# Editing a minibinder against the major tail protein

A valine in a loop of the major tail protein offers a small hydrophobic knob, and the first helix of a 64-residue minibinder gathers its aliphatic side chains around it. All structures and binding effects described here come from computation, and none is measured.

The target sequence is: MSKSTVVIADRLLCDDRDIGDYVKLTLPELKWKTDTMTGAGIGGDIDVPLYGLAEAMSCQIDLRSVSAENAALVMTPGAHKIEARFNRNAMKSDGSVIKAGTKVFMTGFSAGLSAGSVQRGSAMEGNASLSVYRYRWVEDGQELFLVDQVNQKVKVKGRDYSDALQV

The starting binder is: SNPYYNENGKGQTKEEVEQILINVIKRYSKKYEEAKAAGDKKKMRITAMLRDLRIRILKLLLGL

Modelled complex:
Amino acid sequence: MSKSTVVIADRLLCDDRDIGDYVKLTLPELKWKTDTMTGAGIGGDIDVPLYGLAEAMSCQIDLRSVSAENAALVMTPGAHKIEARFNRNAMKSDGSVIKAGTKVFMTGFSAGLSAGSVQRGSAMEGNASLSVYRYRWVEDGQELFLVDQVNQKVKVKGRDYSDALQV
Amino acid sequence: SNPYYNENGKGQTKEEVEQILINVIKRYSKKYEEAKAAGDKKKMRITAMLRDLRIRILKLLLGL
Repeated sequence: MSKSTVVIADRLLCDDRDIGDYVKLTLPELKWKTDTMTGAGIGGDIDVPLYGLAEAMSCQIDLRSVSAENAALVMTPGAHKIEARFNRNAMKSDGSVIKAGTKVFMTGFSAGLSAGSVQRGSAMEGNASLSVYRYRWVEDGQELFLVDQVNQKVKVKGRDYSDALQV
Repeated sequence: SNPYYNENGKGQTKEEVEQILINVIKRYSKKYEEAKAAGDKKKMRITAMLRDLRIRILKLLLGL
């Protein structure tokens, strides 16, 4: 019954344009800041997540080569939209195979570019990073989560937790 | 294909993000002062963290 997933198609777009020559996208880690509730001493403290107060999110795009086209897309100061599209194979319990389509949407600020190295006969192997403030995961057309630090949105599987801190 | 994930169906402009951040900063600054007047230290801390997060994002957007 359980799924086995292998990424079998991918695209990466920046501001609705295909980046093309990317090697790897490292997705953000989503962690909530915590508030410690002091309990009965050592081992009794509980870190209570403050939903809506995420730790800094970032993503990294590793490039096979830095080109004028992909550099301009991700290096331009300001906010950029990143969309990653990929499919994965999954096996149903009857042995048939289906494709699971995933879209990941991020909005963030260009935080840095490493152009890599210039050496005859070698790829440059640069990378770009963004400070992410909006992170949305869509699986087979259904939003699994949305975290938007600008608009103060926190949604998980159709439920709105944007006011979870009650302030 | 799926729509963009912001409310506009497209990516937000810099000016839109700036205005949203300013409005959120003002809102939590007000909530902070209300919590301070009420002596509610927990709400003061949380509203300050919410406000300060948006100040940091705004500084990044402005290049400060």

That valine is the target's Val150, met by the binder's Val17, Ile20 and Leu21. The binder's second helix lies against the target's Phe109, Tyr133 and Gln149, while its N-terminal loop reaches the target's Arg134. Each variant is compared with the reference, meaning the best design so far, which is initially the starting binder.

## 1. Leucine 21 to phenylalanine

Changing leucine 21 to phenylalanine is predicted to diminish binding. In the reference, this first-helix leucine rests against the target's Val150, but with phenylalanine the binder cannot be placed reliably. Both side chains are hydrophobic, so the bulk or rigidity of the ring may be the problem, although there are no dependable new contacts to check. Leu21 stays.

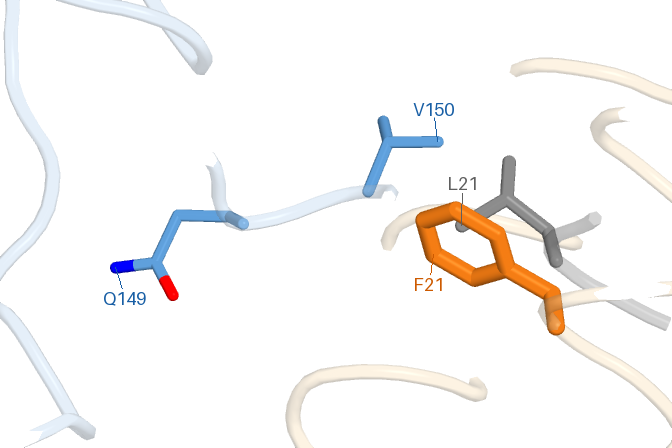
Leucine 21 to phenylalanine is shown near the target's Gln149 and Val150, with the old side chain gray, the new one orange and target residues blue. Here and below, any dashes link polar atoms that lie close in one sampled model; the text goes by what most predictions agree on, which may be fewer bonds.

## 2. Asparagine 2 to serine

The edit of asparagine 2 to serine leaves predicted binding about the same. Neither residue keeps a contact with the target from this position in the N-terminal loop. Further along, binder Tyr5 gains a hydrogen bond to target Lys81, and binder Asn6 a backbone hydrogen bond to target Arg134. These bring no clear benefit, and the edit is dropped.

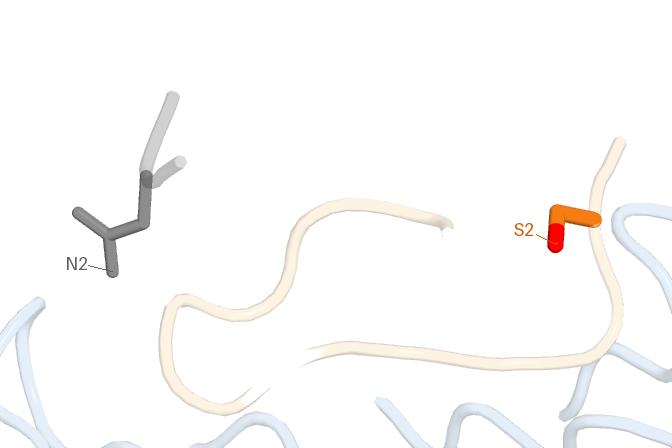
Asparagine 2 to serine is shown with the old binder laid onto the new pose and no target residue near enough to draw.

## 3. Asparagine 2 to aspartate

With asparagine 2 changed to aspartate, the variant is level with the reference by the score. Aspartate adds a negative charge in nearly the same shape, but it finds no lasting partner on the target either, which probably explains the indifference. The reference is unchanged.

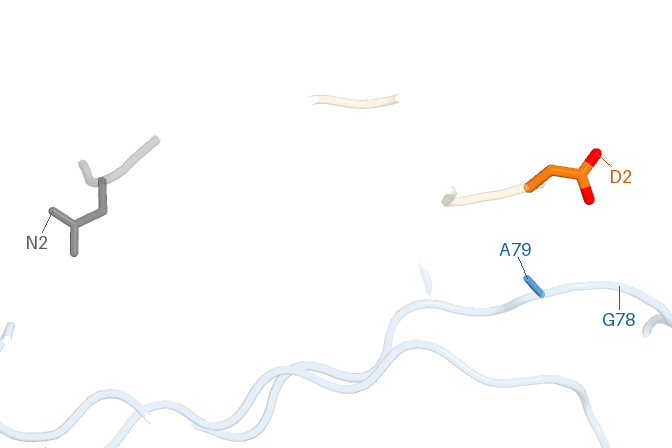
Asparagine 2 to aspartate appears near the target's Gly78 and Ala79, with the old binder overlaid on the new pose.

## 4. Lysine 31 to valine

Editing lysine 31 to valine makes no appreciable difference to predicted binding. From the first helix, the lysine lies against Val167, the last residue of the target chain, and hydrogen-bonds to its backbone. The short valine loses that bond and only grazes the residue.

The binder also shifts. Among other changes, its Gln12 bonds to target Asn151 and its Val24 meets target Gln152, while its Thr47 leaves target Val167. Gains and losses may cancel, and Lys31 is retained.

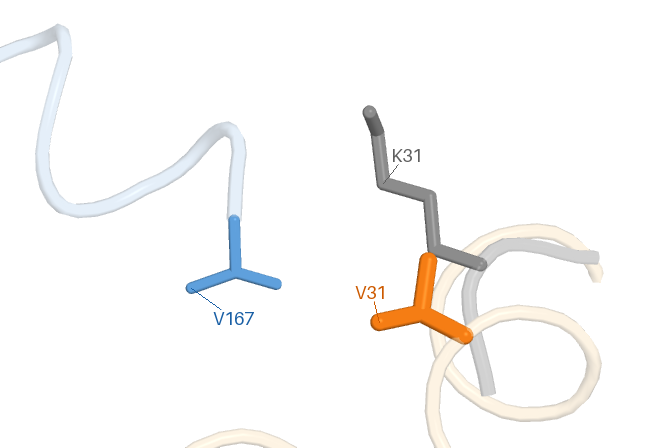
Lysine 31 to valine is shown beside the target's Val167.

## 5. Leucine 21 to isoleucine

The variant carrying leucine 21 to isoleucine is predicted to bind worse. Where leucine sits against target Val150, isoleucine yields no trustworthy model of the complex. The two are isomers, but isoleucine branches closer to the backbone. Together with the phenylalanine result, this suggests that the position depends on shape as well as hydrophobicity. The reference keeps its leucine.

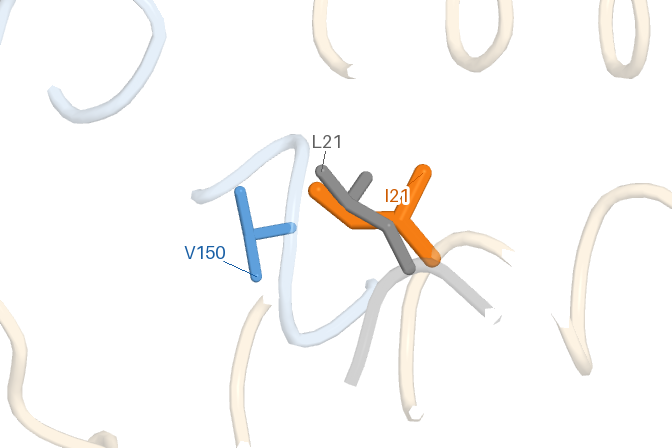
Leucine 21 to isoleucine is shown next to the target's Val150.

## 6. Asparagine 2 to alanine

Trimming asparagine 2 to alanine is predicted to be roughly neutral for binding. The position again has no stable target contact, although the pose moves, bringing binder Gln12 to target Asn151 and binder Val24 to target Gln152. Polar, charged and small nonpolar replacements all fare alike, so this side chain seems to contribute little. Asn2 remains.

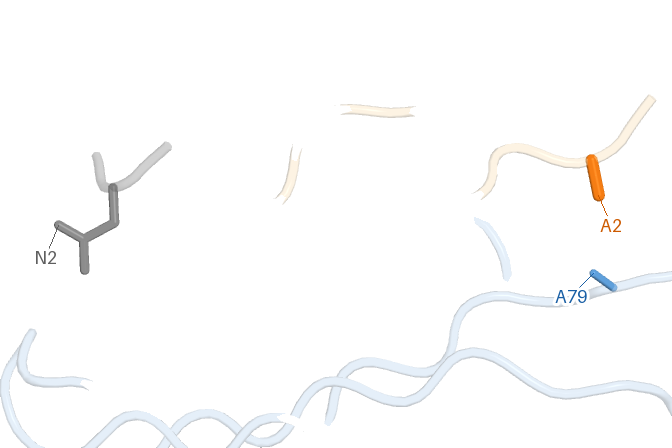
Asparagine 2 to alanine appears near the target's Ala79, with the old binder superimposed on the new pose.

## 7. Lysine 31 to phenylalanine

Changing lysine 31 to phenylalanine gives a variant that is inferior by the score. Its placement is too uncertain to say what replaces the lysine's contact with target Val167. Phenylalanine's side chain cannot make the hydrogen bond, but neither can that of valine, which is tolerated. A large, wholly nonpolar ring is therefore the likelier difficulty, and the edit is discarded.

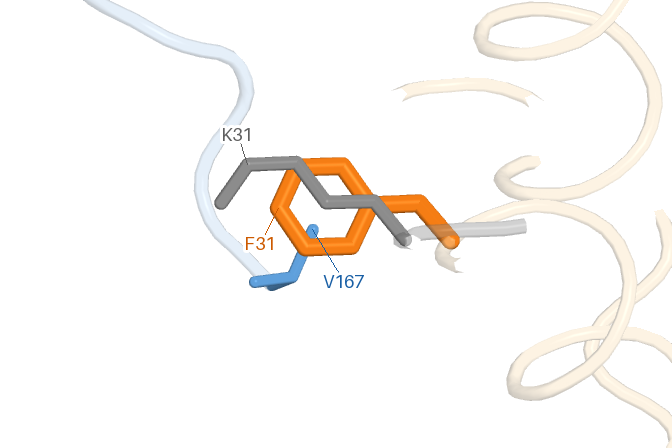
Lysine 31 to phenylalanine is shown with the target's Val167.

## 8. Proline 3 to isoleucine

Predicted binding holds about steady on changing proline 3 to isoleucine. The loop proline has no persistent target contact, and isoleucine only brushes the target's Ala79 and Thr107.

As the pose shifts, binder Tyr4 meets target Thr107 and hydrogen-bonds to target Asp148 and the backbone of target Tyr133. Meanwhile, packing is lost between binder Tyr5 and target Arg134, and between binder Ile57 and target Phe109. This looks like an even trade, and Pro3 stays.

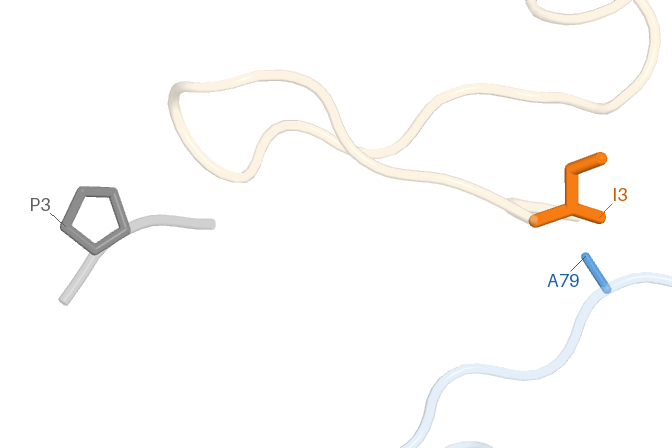
Proline 3 to isoleucine is drawn beside the target's Ala79, with the old binder laid onto the new pose.

## 9. Lysine 31 to leucine

The variant with lysine 31 changed to leucine is predicted to bind about as well as the reference. Leucine gives up the bond and packing with target Val167 and makes only a glancing contact with target Leu165. In the shifted pose, binder Leu50 reaches target Ala164 as binder Thr47 leaves target Val167. As with valine, repositioning may offset the loss. The edit is not kept.

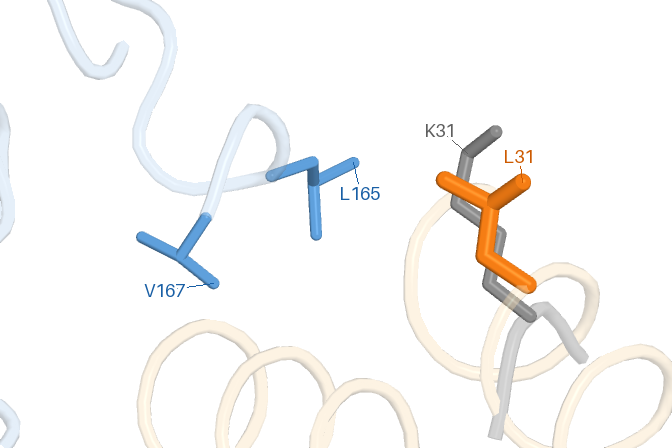
Lysine 31 to leucine is shown near the target's Leu165 and Val167.

## 10. Tyrosine 4 to phenylalanine

Changing tyrosine 4 to phenylalanine is predicted to boost binding greatly. The reference's tyrosine has no settled target contact, whereas phenylalanine nestles against target Ala79. The pose shifts, and binder Ser1 now hydrogen-bonds to target Asp16 and the backbone of target Asp15. Binder Tyr28 and Ile57 lose their packing against target Gln152 and Phe109, respectively.

The edit removes only a hydroxyl group. Plausibly, the less polar ring settles more easily beside alanine's methyl group and helps the whole loop dock. This variant becomes the reference.

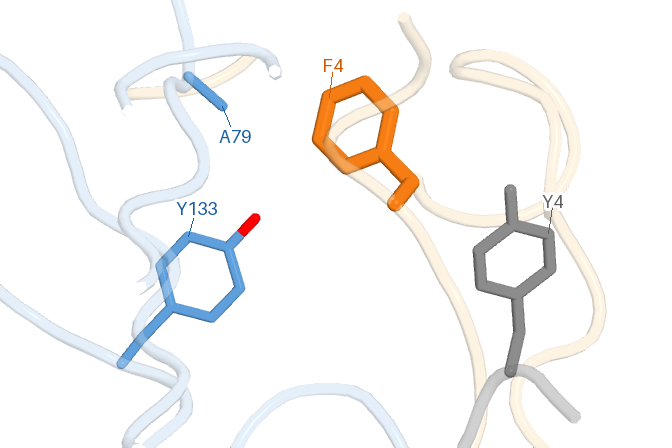
Tyrosine 4 to phenylalanine appears with the target's Ala79 and Tyr133, the old binder overlaid on the new pose.

## 11. Leucine 21 to valine and leucine 60 to tryptophan

Combining leucine 21 to valine with leucine 60 to tryptophan is predicted to make the design bind far worse. In the reference, binder Leu21 meets target Val150, and binder Leu60, on the second helix, meets target Phe109. No reliable arrangement emerges for the variant.

Valine may fit poorly, like the other replacements at position 21, and tryptophan may crowd its surroundings. Their effects cannot be separated, and both leucines stay.

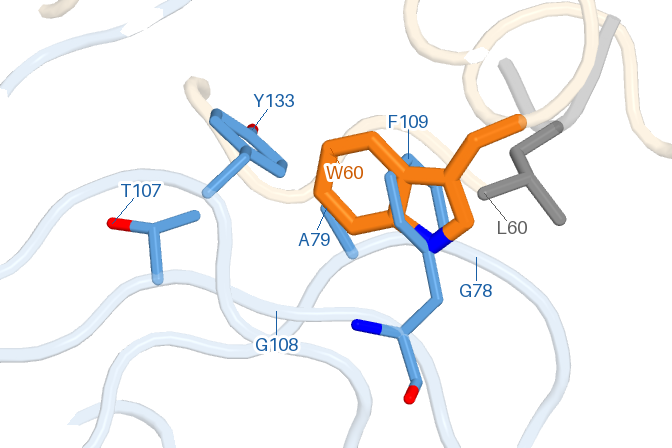
Leucine 60 to tryptophan is shown near the target's Ala79, Thr107, Phe109 and Tyr133, with the variant laid onto the earlier design's pose.

## 12. Arginine 27 to glutamine and lysine 31 to histidine

Together, arginine 27 to glutamine and lysine 31 to histidine make a variant that is superior by the score. Both lie in the first helix. Glutamine gives up the arginine's hydrogen bond to target Gln152 without finding a regular partner. Histidine, unlike the earlier replacements at position 31, has a hydrogen-bonding side chain, and it preserves both the packing against target Val167 and the bond to its backbone.

Elsewhere, binder Tyr28 meets target Leu165 and bonds to its backbone, and binder Lys42 forms a salt bridge with target Asp35, while some second-helix packing is lost. The new polar contacts may explain the gain, but neither edit can be credited alone. Both enter the reference.

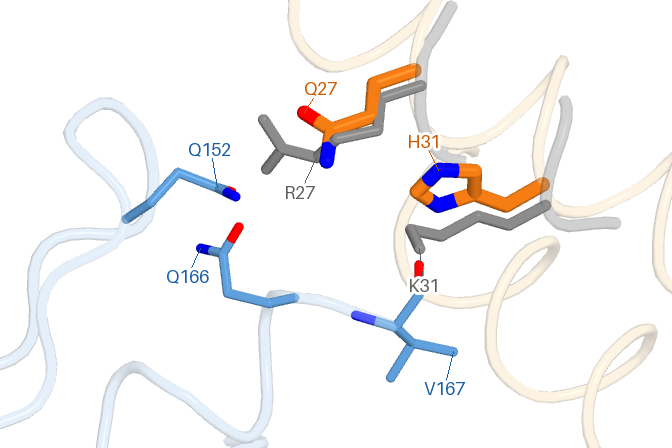
Arginine 27 to glutamine and lysine 31 to histidine are shown with the target's Gln152, Gln166 and Val167.

## 13. Methionine 49 to alanine

After the edit of methionine 49 to alanine, the design is predicted to bind better. The second-helix methionine leans on target Lys33, which alanine scarcely reaches. Binder Gln27 gains a hydrogen bond to target Gln166, while binder Glu7 loses a salt bridge to target Lys155 and binder Tyr28 loses its packing against target Leu165.

The contacts alone do not explain the gain. Alanine favors helices, and a flexible methionine may offer little beside a charged lysine. Ala49 is carried forward.

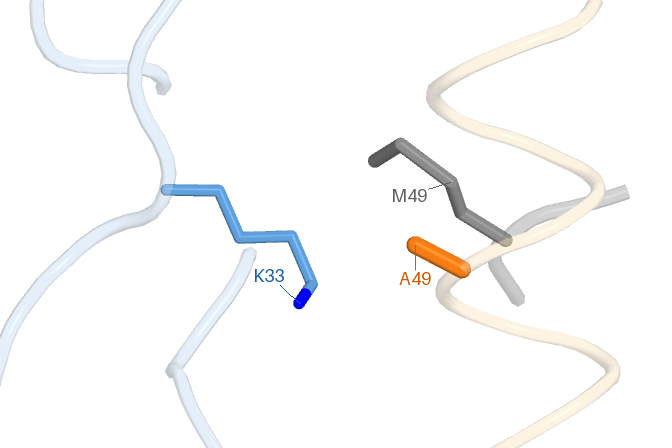
Methionine 49 to alanine is shown beside the target's Lys33.

## 14. Phenylalanine 4 to glutamate and tyrosine 5 to tryptophan

Pairing phenylalanine 4 to glutamate with tyrosine 5 to tryptophan is predicted to diminish binding sharply. Position 4 leaves target Ala79 for a salt bridge with target Lys103 and contacts with target Phe105 and Arg136. Tryptophan spreads over the target's Lys81, Ile82, Glu83, Phe105 and Met106, but lacks the tyrosine's backbone hydrogen bonds to target Arg134 and Asn151.

Binder Pro3 also loses its hold on the target's Ala79, His80 and Thr107. The loop apparently trades its seat for a poorer one, despite the new contacts. Either edit or both could be responsible, and neither is kept.

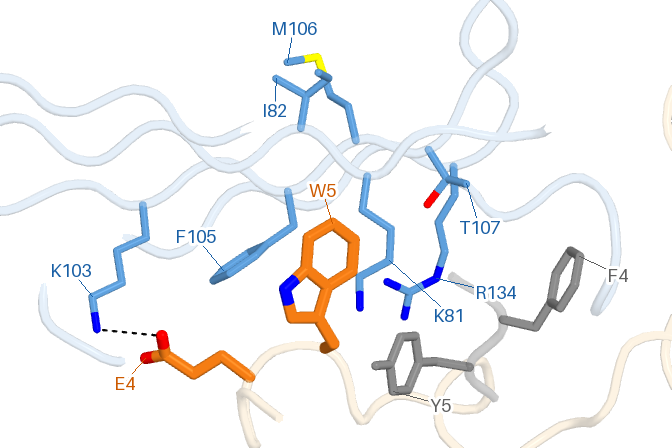
Phenylalanine 4 to glutamate and tyrosine 5 to tryptophan appear near the target's Lys81, Lys103, Phe105 and Arg134, with the old binder laid onto the new pose.

## 15. Leucine 53 to methionine

Changing the binder's leucine 53 to methionine is essentially a tie by the score. The new second-helix side chain keeps the contact with target Gln149 and also reaches target Glu55. A nonpolar touch on a charged residue probably adds little, and the reference stands.

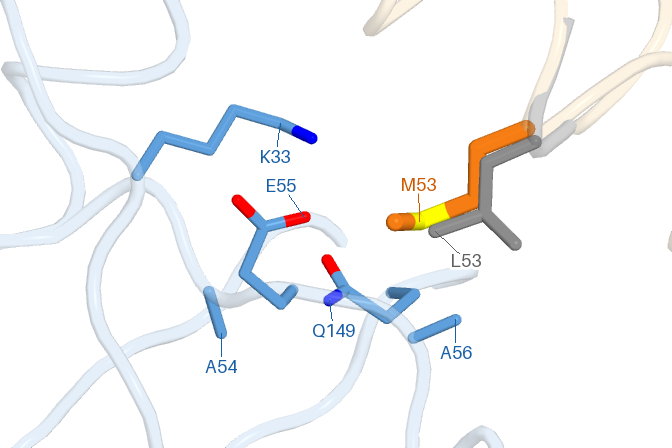
Leucine 53 to methionine is shown among the target's Lys33, Ala54, Glu55, Ala56 and Gln149.

## 16. Tyrosine 5 to alanine

Shortening tyrosine 5 to alanine leaves predicted binding about where it is. Tyrosine lies against the target's Lys81 and Arg134 and makes backbone hydrogen bonds, whereas alanine merely skims Lys81. The binder's Pro3 and Asn6 lose backbone bonds too.

However, binder Glu7 moves from its packing against target Lys153 to meet target Phe105 and Arg136, and forms a salt bridge with target Arg134. This rearrangement may compensate for the missing ring. Tyr5 is retained.

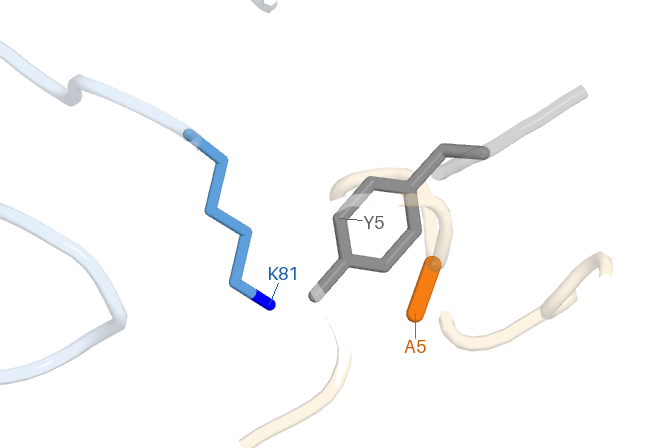
Tyrosine 5 to alanine is drawn near the target's Lys81, with the old binder superimposed on the new pose.

## The final design and what the target wants

The best design is variant 13, which is predicted to bind far better than the start and has a confidently modelled interface. It carries tyrosine 4 to phenylalanine, arginine 27 to glutamine, lysine 31 to histidine and methionine 49 to alanine.

Its sequence is: SNPFYNENGKGQTKEEVEQILINVIKQYSKHYEEAKAAGDKKKMRITAALRDLRIRILKLLLGL

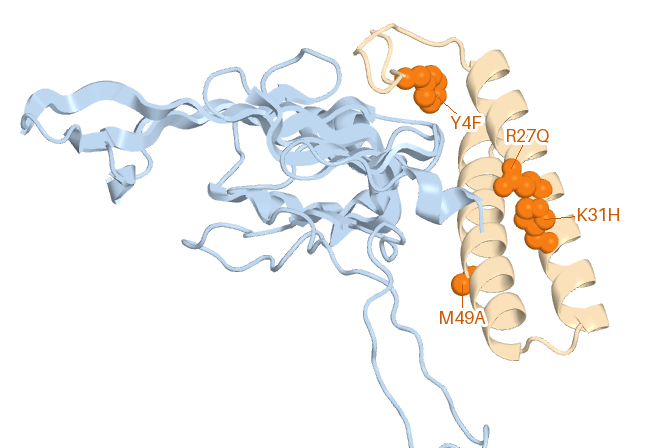
The whole final complex is shown with the target pale blue, the binder pale orange and side chains that differ from the start as orange spheres.

The predictions favor a binder that surrounds target Val150 with aliphatic side chains at positions 17, 20 and 21, with leucine preferred at 21. On the second helix, binder Ile57 meets target Tyr133, Leu60 and Leu61 cover target Phe109, and Arg54 hydrogen-bonds to target Gln149 and Gln152, though no variant tests these individually. Alanine is favored over methionine at position 49, beside target Lys33.

In the N-terminal loop, the clearest predicted preference is phenylalanine at position 4 against target Ala79, with neighboring residues making backbone bonds to target Thr107 and Arg134. Position 2 accepts every replacement tried, and position 5 tolerates alanine. Near the end of the target chain, the favored pair is binder Gln27 and His31, which hydrogen-bond to target Gln166 and the backbone of target Val167, respectively.

The predictions argue against phenylalanine or isoleucine at position 21 and phenylalanine at 31. They also disfavor valine 21 combined with tryptophan 60, and glutamate 4 combined with tryptophan 5.